Our target is an ACT domain-containing protein from Pseudomonadota.

Target sequence: MTATLVVALEVARALHAGDPASQLLRTIRDAGAQLYPMPAFAPGEPGERTFLIEAPPGSEAALCAKLLRMRGVEACYVKPQDAPP

Starting nanobody, numbered sequentially along the chain: QVQLQESGGGLVQAGGSLRLSCAASGSISSRYLKGWYRQAPGKEREFVAAILRRGSANYADSVKGRFTISRDNAKNTVYLQMNSLKPEDTAVYYCAVIPPVDDNANYWGQGTQVTVSS

Predicted structure:
């Protein structure tokens, strides 16, 4: 499963810039997860506020709960994997 | 240098199937997602499918149940099986890699045309 993260615009801009001071990025990395631009949009859209999280299996909900308490996080929810090939 | 090469496009009647392949030459980070996008004439490029590092798949709603993404890591290749094709699926299909936000590498293939006739 993956998680979907939605953030305020200013936070999104910092994430797209790869800001090393981002507390959100550090929290995601410390959980063993990776953050990607939402694939539904072309890469390089710095105003897009939706992101995809790939976390260790079974850790997605706990990570979302932690992120939801952070400044600028508007939503975080777990999305079931689509049917395998 | 890394190159992505798509193959498998062509002309097919509605209801038919095609299998696209994307072979990568060179070294691509294991942290990158691999995926397919498409662009129809006069429209913006849109997401089709991606496969994550741990093997999870993600699809656009318009293709769920009809398209299947898969990979062969030994061949450094990603596939898109397209079934029940519709005229609305007509587009140039691009293979791409999607880096994590802390990486700015971005690679696209040249595209392969898929044309679905009614």
């Amino acid at each position: 499963m993956t998680a979907t993260l939605v953030v305020a615009l200013e936070v999104a801009r910092a994430l797209h810039a790869g800001d090393p001071a981002s507390q959100l990025l550090r929290t995601i990395r410390d959980a063993g997860a990776q953050l990607y631009p939402m694939p539904a949009f072309a890469p390089g859209e710095p105003g897009e506020r939706t992101f995809l999280i790939e976390a260790p299996p079974g850790s997605e909900a706990a990570l979302c709960a932690k992120l939801l308490r952070m400044r600028g996080v508007e939503a975080c929810y777990v999305k079931p994997q689509d049917a395998p090939p | 240098q890394v190159q992505l090469q798509e193959s498998g496009g062509g002309l097919v009647q509605a209801g038919g199937s095609l299998r696209l392949s994307c072979a990568a030459s060179g070294s691509i980070s294991s942290r990158y997602l691999k995926g397919w996008y498409r662009q129809a004439p006069g429209k913006e490029r849109e997401f089709v499918a991606a496969i994550l590092r741990r093997g999870s798949a993600n699809y656009a709603d318009s293709v769920k149940g009809r398209f299947t993404i898969s990979r062969d890591n030994a061949k450094n290749t990603v596939y898109l099986q397209m079934n029940s094709l519709k005229p609305e699926d007509t587009a140039v299909y691009y293979c791409a890699v999607i880096p994590p936000v802390d990486d700015n590498a971005n690679y696209w293939g040249q595209g392969t045309q898929v044309t679905v006739s009614s």

Every structure and binding effect we discuss is computed, and none is measured.

## Mutant 1: position 54

We begin in the nanobody's CDR2 with p.Arg54Leu. The arginine rests against target Glu54 and Pro56, and its backbone hydrogen-bonds to that glutamate. In silico, the swap makes no real difference. Leucine keeps the Glu54 contacts, although Pro56 slips away, as do neighbouring links to target Gln81 and Asp82. A positive charge seems dispensable here, at least in this setting. We keep the starting design.

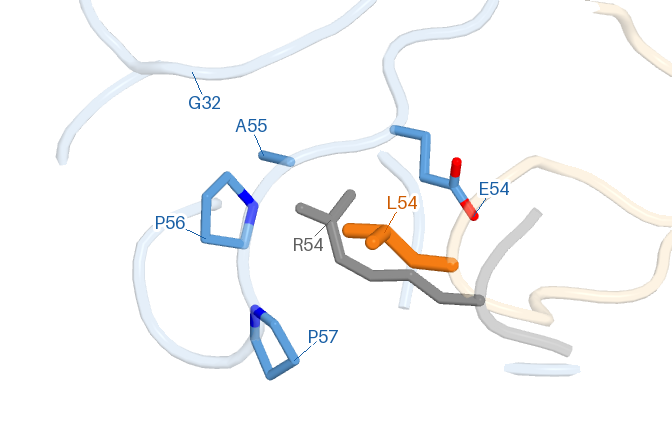
Here is p.Arg54Leu near target Glu54 and Pro56, with the old side chain gray, the new one orange and target residues blue. In every panel, a dashed line is a polar contact in that particular model; the text goes by what most predictions agree on, which may be fewer bonds.

## Mutant 2: position 53

Next door, p.Arg53Lys replaces a residue that bonds to target Glu54 through its backbone. This is predicted to be tolerated. Lysine makes the same bond, as you might expect when the side chain takes no part in it, though binder Ala57 loses its bond to target Asp82. Arginine stays.

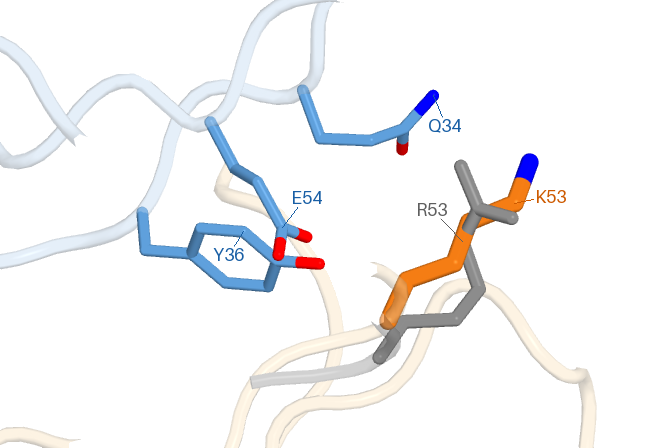
We see p.Arg53Lys with target Gln34, Tyr36 and Glu54.

## Mutant 3: position 57

Further along CDR2 comes p.Ala57Ile, where alanine pairs backbone to backbone with target Asp82. The mutant outperforms the starting design in silico and becomes the best design so far. Isoleucine retains that pairing, and the news is nearby: binder Gly55 and Ser56 now hydrogen-bond to target Glu54. Perhaps the β-branched side chain, which favors an extended backbone, helps set the loop in place.

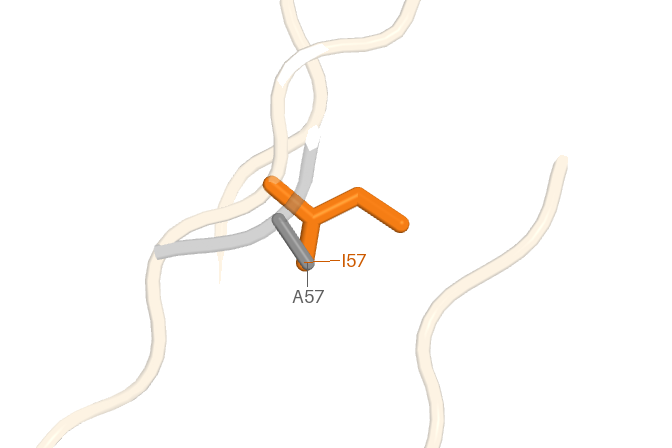
This is p.Ala57Ile, with no target residue close enough to draw.

## Mutant 4: positions 31, 100, 101 and 106

Now take p.Arg31Asn/p.Pro100Tyr/p.Val101Asn/p.Asn106Gln. In CDR1, Arg31 bonds to target Gln34 and Tyr36. In CDR3, Pro100 leans on target Tyr36, Val101 pairs with the backbone of Leu35 amid Tyr36, Pro37 and Phe51, and Asn106 grazes Pro43 and Gly44.

The combination is predicted to be severely damaging, and we discard it. No reliable binding arrangement emerges. Putting a polar amide into valine's hydrophobic surroundings is a plausible cause, but we cannot separate the swaps.

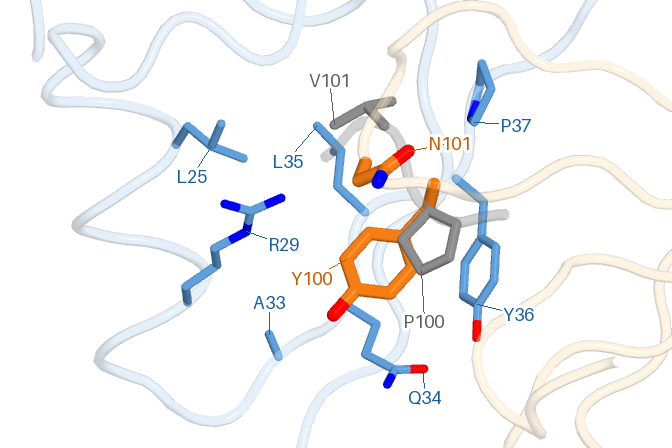
The view shows p.Val101Asn and p.Pro100Tyr near target Leu35, Tyr36 and Pro37.

## Mutant 5: position 104

With p.Asn104Leu, we change a CDR3 residue that only brushes target His16. It underperforms the best design so far in silico, so asparagine remains. The complex can no longer be modelled with confidence, which so faint a contact does not explain.

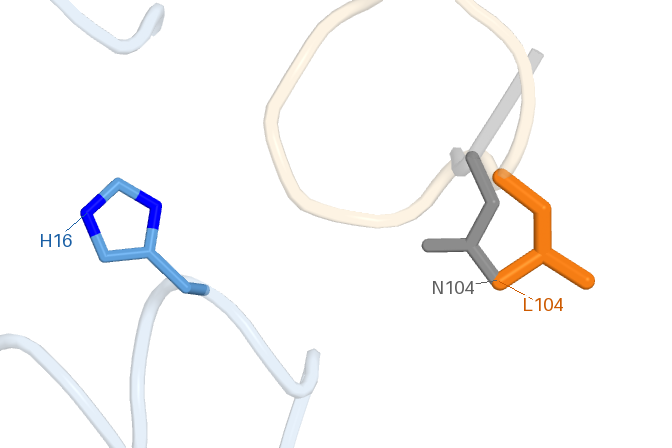
Here p.Asn104Leu appears beside target His16.

## Mutant 6: position 54

Consider p.Arg54Lys. By now the arginine also bonds to the backbone of target Gly32 and lies along Glu54, Ala55 and Pro56. The prediction is heavy damage, with the binder's placement left uncertain, and we keep arginine. Charge alone evidently isn't enough. Leucine was tolerated before Ile57 arrived, so the loop may since have come to depend on arginine's reach and hydrogen bonding.

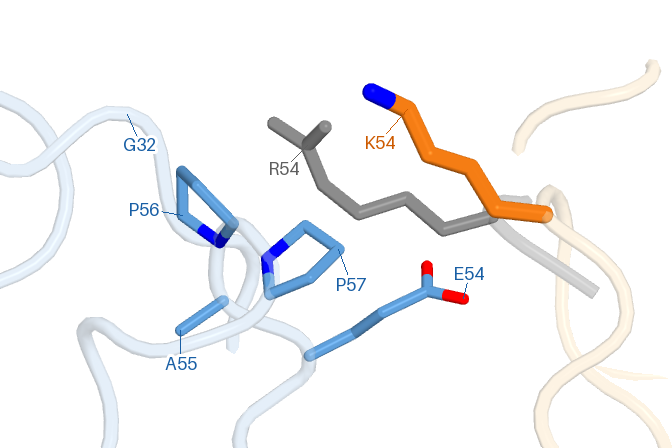
We see p.Arg54Lys among target Gly32, Glu54, Ala55 and Pro56.

## Mutant 7: position 52

In p.Leu52His, the original CDR2 leucine sits against the target's Tyr36, Leu52 and Glu54. This mutant underperforms badly in silico and is dropped. We get no trustworthy pose to inspect, but a rigid, polar ring probably suits this largely hydrophobic patch less well than a nonpolar chain.

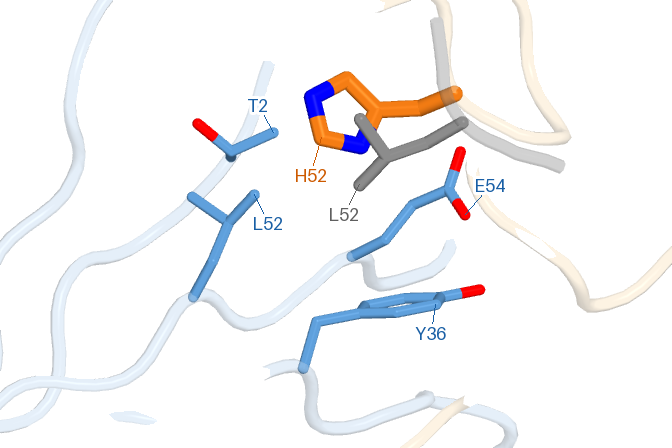
This is p.Leu52His facing target Thr2, Tyr36, Leu52 and Glu54.

## Mutant 8: position 100

Back in CDR3, p.Pro100Ile removes the proline lying against target Tyr36. The swap is predicted to be damaging, and proline stays. How the mutant docks is unclear. Both residues are nonpolar, so the trouble may be isoleucine's bulk or its effect on loop shape.

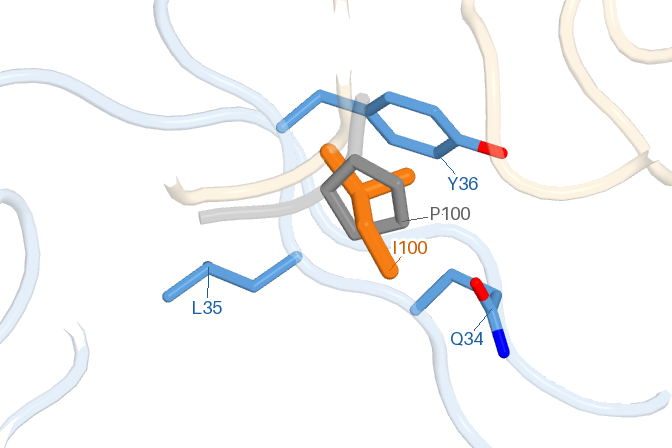
The close-up shows p.Pro100Ile with target Gln34, Leu35 and Tyr36.

## Mutant 9: position 31

What about p.Arg31Lys? This CDR1 arginine touches and hydrogen-bonds to target Gln34, while its backbone bonds to Tyr36. The mutant performs on a par with the best design so far in silico, and we don't adopt it. Lysine preserves everything except the hydrogen bond to Gln34, suggesting that this bond contributes little.

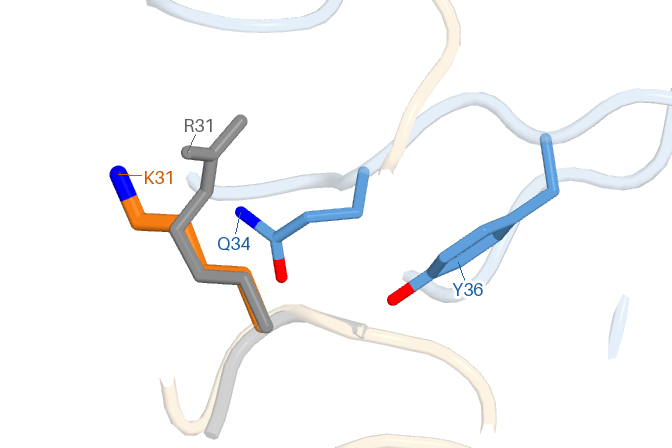
Here is p.Arg31Lys beside target Gln34 and Tyr36.

## Mutant 10: positions 31, 32 and 52

That swap returns in p.Arg31Lys/p.Tyr32Ala/p.Leu52Met. Arg31 has the contacts we just saw, Tyr32 skims target Tyr36, and binder Leu52 meets the target's Tyr36, Leu52 and Glu54.

Together they are predicted to be advantageous, and all are carried forward. Lys31 behaves as before, and Ala32 still only skims Tyr36. Met52 keeps leucine's partners and adds target Thr2, while binder Ser56 gains a backbone bond to target Gln81. Flexible, nonpolar methionine may fill the patch better, though the alanine could also contribute.

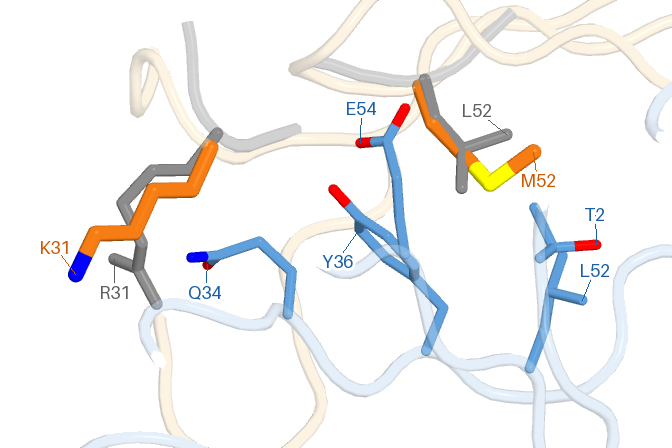
We see p.Leu52Met and p.Arg31Lys with target Thr2, Gln34, Tyr36, Leu52 and Glu54.

## Mutant 11: position 58

The swap p.Asn58Lys concerns a CDR2 residue in glancing contact with target Leu52 and Asp82. In silico it outperforms the best design so far, and takes its place. Lysine's contacts are just as light, now including target Met38, and Ser56 gives up its bond to Gln81. Attraction to the acidic Asp82 might help, but no salt bridge appears, so the gain remains largely unexplained.

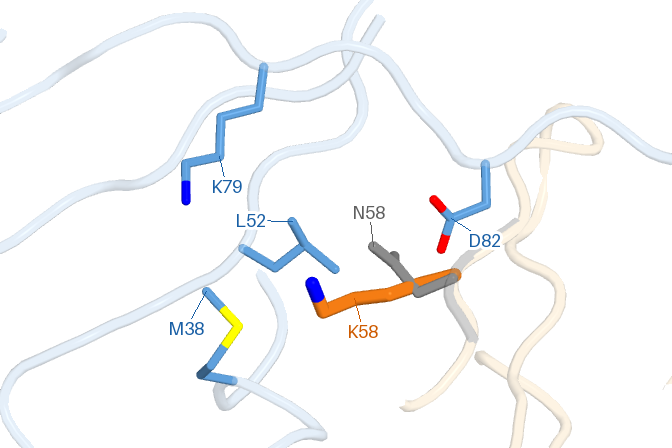
This view places p.Asn58Lys among target Met38, Leu52, Lys79 and Asp82.

## Mutant 12: position 53

Now p.Arg53Leu, where arginine currently lies against target Gln34 and keeps its backbone bond to Glu54. The predicted effect is neutral. Leucine reproduces both contacts, which again suggests that charge matters little here. We leave the design unchanged.

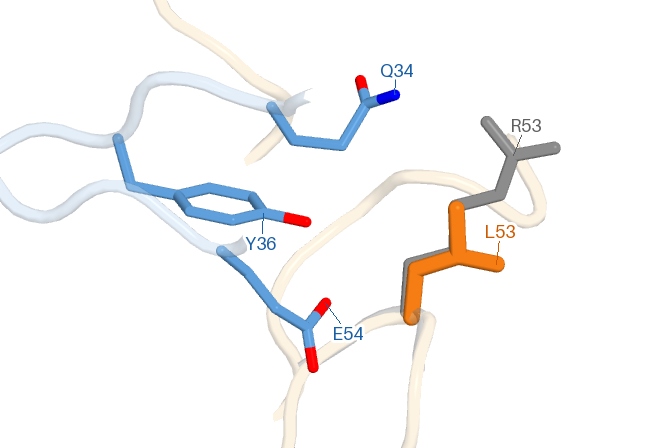
Here p.Arg53Leu is shown with target Gln34, Tyr36 and Glu54.

## Mutant 13: positions 33, 55 and 100

Our next mutant is p.Leu33Glu/p.Gly55Phe/p.Pro100Asp. Leu33 in CDR1 and Pro100 in CDR3 both touch target Tyr36, the proline also reaching Gln34, and the backbone of Gly55 bonds to target Glu54.

It underperforms by a wide margin in silico, yields no dependable complex, and is set aside. Burying acids against an aromatic ring is likely costly, and phenylalanine may strain the turn in CDR2. Any of these could be responsible.

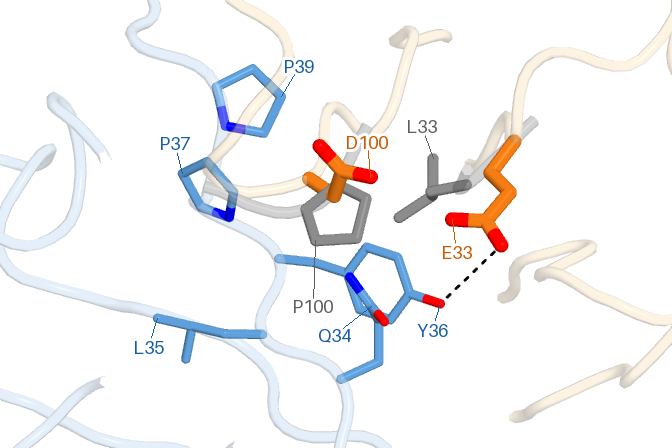
We see p.Pro100Asp and p.Leu33Glu around target Gln34, Tyr36 and Pro39.

## Mutant 14: position 56

Look now at p.Ser56Val. This CDR2 serine bonds to target Glu54 through both backbone and hydroxyl, and touches Gln81. Valine is predicted to be highly damaging, so we keep serine.

The backbone bond survives and valine reaches target Thr2, but the hydroxyl bond is gone. Binder Lys58 picks up target Leu52, while Met52, Ile98 and Pro100 lose target Thr2, Pro37 and Gln34, respectively. Valine probably both removes the glutamate's partner and nudges the interface out of place.

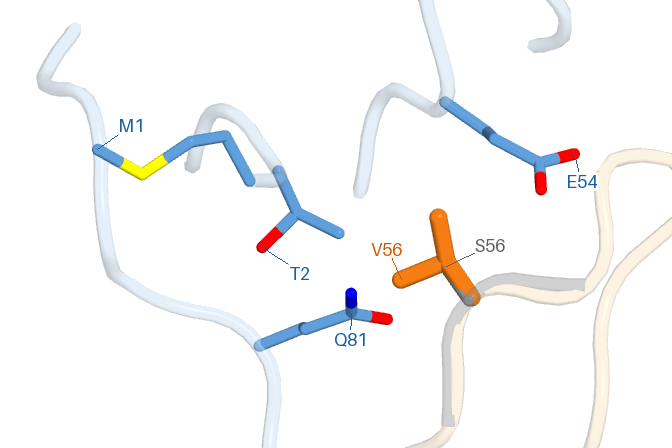
This is p.Ser56Val near target Thr2, Glu54 and Gln81.

## Mutant 15: positions 54, 55 and 101

In p.Arg54Lys/p.Gly55Ser/p.Val101Thr, we alter the arginine spanning target Gly32 and Glu54 through Pro56, the glycine bonded to Glu54, and the valine nestled among target Leu15, Leu35, Tyr36, Pro37 and Phe51.

Severe damage is predicted, and none of the swaps is kept. The binding geometry is unresolved. Lys54 was very harmful alone in an earlier design and could account for this, so we learn little about serine or threonine.

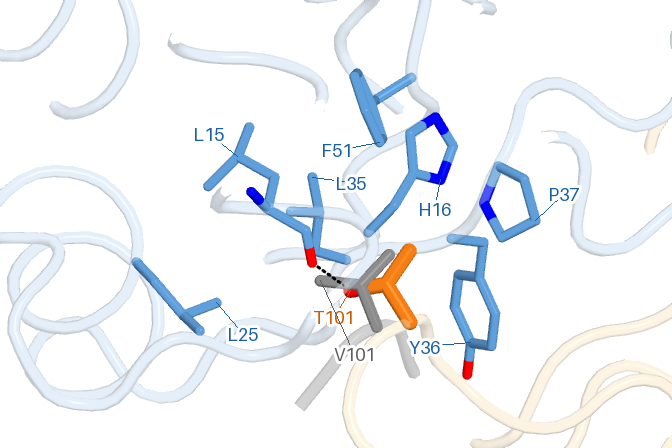
The close-up shows p.Val101Thr among target Leu15, Leu35, Tyr36, Pro37 and Phe51.

## Mutant 16: position 56

With p.Ser56Gly, we take away the side chain that bonds to target Glu54 and touches Gln81. The mutant underperforms in silico, though less drastically than valine, and is not retained. Only the backbone bond remains at this position; binder Met52 loses target Thr2, and Ile98 gains target Pro43. Both replacements point to the hydroxyl's value, with valine perhaps paying extra for its bulk.

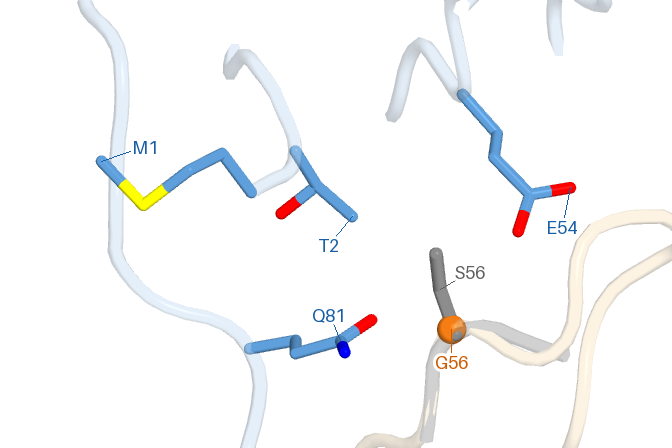
Here is p.Ser56Gly with target Thr2, Glu54 and Gln81.

## Mutant 17: positions 33, 34, 53 and 105

Take p.Leu33Met/p.Lys34Arg/p.Arg53Leu/p.Ala105Gly. Leu33 touches target Tyr36, and Arg53 contacts target Gln34 and Glu54. Neither Lys34 in CDR1 nor Ala105 in CDR3 has a lasting partner on the target.

This set outperforms the best design so far in silico, and we adopt all of it. Met33 spans target Tyr36 and Pro39, and binder Lys58 now meets Pro39 too. Leu53, neutral on its own, keeps the same contacts, while Arg34 and Gly105 make no persistent ones. Better coverage of Pro39 is a reasonable explanation, though indirect effects on the loops are possible.

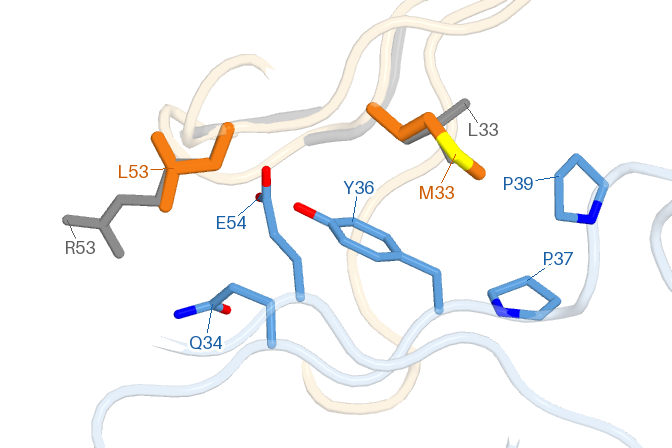
We see p.Arg53Leu and p.Leu33Met with target Gln34, Tyr36, Pro39 and Glu54.

## Mutant 18: positions 32, 33, 52 and 99

Then there is p.Ala32Asn/p.Met33Leu/p.Met52Leu/p.Pro99Gly. Both methionines touch target Tyr36, with Met33 extending to Pro39 and Met52 to Thr2, Leu52 and Glu54. Ala32 grazes Tyr36, as does CDR3's Pro99, which also brushes Pro37.

The mutant is predicted to be strongly damaging, and we reject it. The leucines fall short of Pro39 and Thr2, Lys58 also loses Pro39, and Asn32 drifts out of contact. Gly99 keeps proline's light contacts but may loosen CDR3. This fits a preference for methionine's reach without proving it.

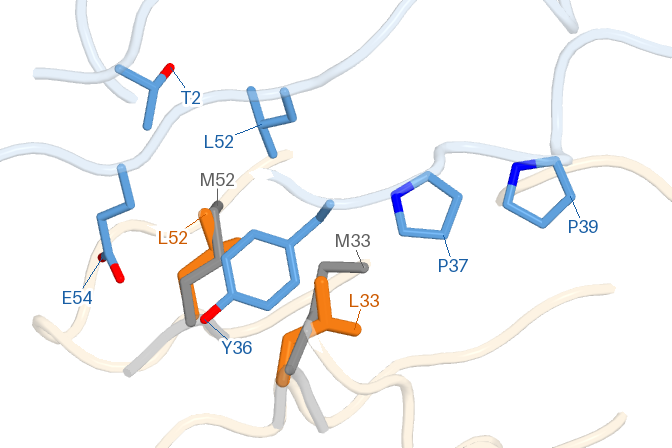
This view shows p.Met52Leu and p.Met33Leu with target Thr2, Tyr36, Pro39 and Leu52.

## Mutant 19: positions 53, 59, 100 and 102

Consider p.Leu53Phe/p.Tyr59Lys/p.Pro100Thr/p.Asp102Ser. In CDR2, Leu53 contacts target Gln34 and Glu54, and Tyr59 rests on Asp82, bonding to it through the backbone. In CDR3, Pro100 touches target Gln34 and Tyr36, while Asp102 lies against Leu25 and forms a salt bridge with Arg29.

The combination is predicted to be tolerated, with no gain, so we don't take it. Phe53 adds a backbone bond to Tyr36, and Lys59 preserves the Asp82 contacts. Thr100 holds only Tyr36, and Ser102 loses the salt bridge and scarcely reaches Leu25. Gains and losses may cancel, or these contacts may matter little.

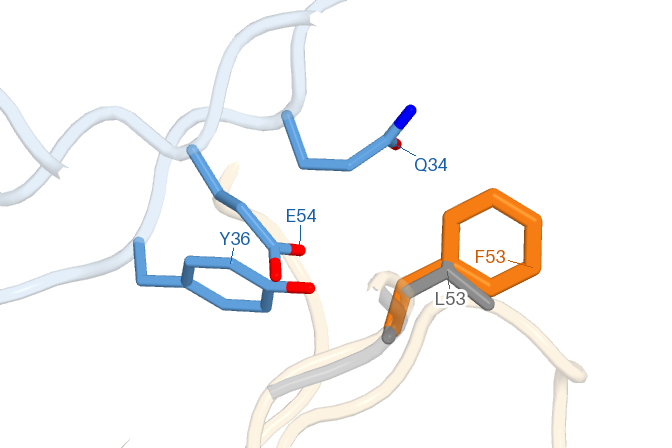
Here is p.Leu53Phe beside target Gln34, Tyr36 and Glu54.

## What this target wants

The overall best is mutant 17, which greatly outperforms the start in silico and has a confidently modelled interface. It carries p.Arg31Lys/p.Tyr32Ala/p.Leu33Met/p.Lys34Arg/p.Leu52Met/p.Arg53Leu/p.Ala57Ile/p.Asn58Lys/p.Ala105Gly.

Final sequence: QVQLQESGGGLVQAGGSLRLSCAASGSISSKAMRGWYRQAPGKEREFVAAIMLRGSIKYADSVKGRFTISRDNAKNTVYLQMNSLKPEDTAVYYCAVIPPVDDNGNYWGQGTQVTVSS

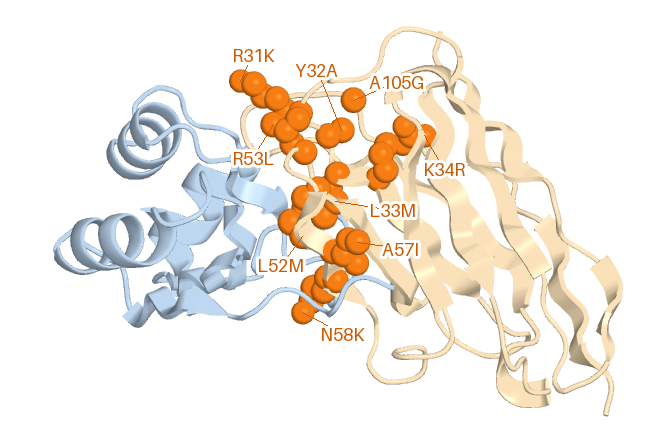
The whole final complex shows the target in pale blue and the binder in pale orange, with side chains that differ from the start as orange spheres.

The predictions favor nonpolar cover around target Tyr36 and Pro39. The best design supplies methionines at binder positions 33 and 52, proline at 100, and valine at 101 beside target Leu35 and Phe51, although the methionines and valine were never shown to be optimal individually. Framework Tyr37 and Phe47 also contact target Pro39, but were not varied.

Around target Glu54, the predictions favor a precisely arranged CDR2: Arg54, Gly55 and the small hydroxyl side chain of Ser56. Ile57 and Lys58 follow, each advantageous alone, leading toward target Asp82. Position 53 is more forgiving, and position 31 accepts either arginine or lysine.

What do the predictions advise against? Histidine at binder position 52, lysine at 54, valine or glycine at 56, isoleucine at 100 and leucine at 104. On the weaker evidence of combined swaps, they also discourage acidic or polar replacements at 33 and 101, and giving up the glycine at 55.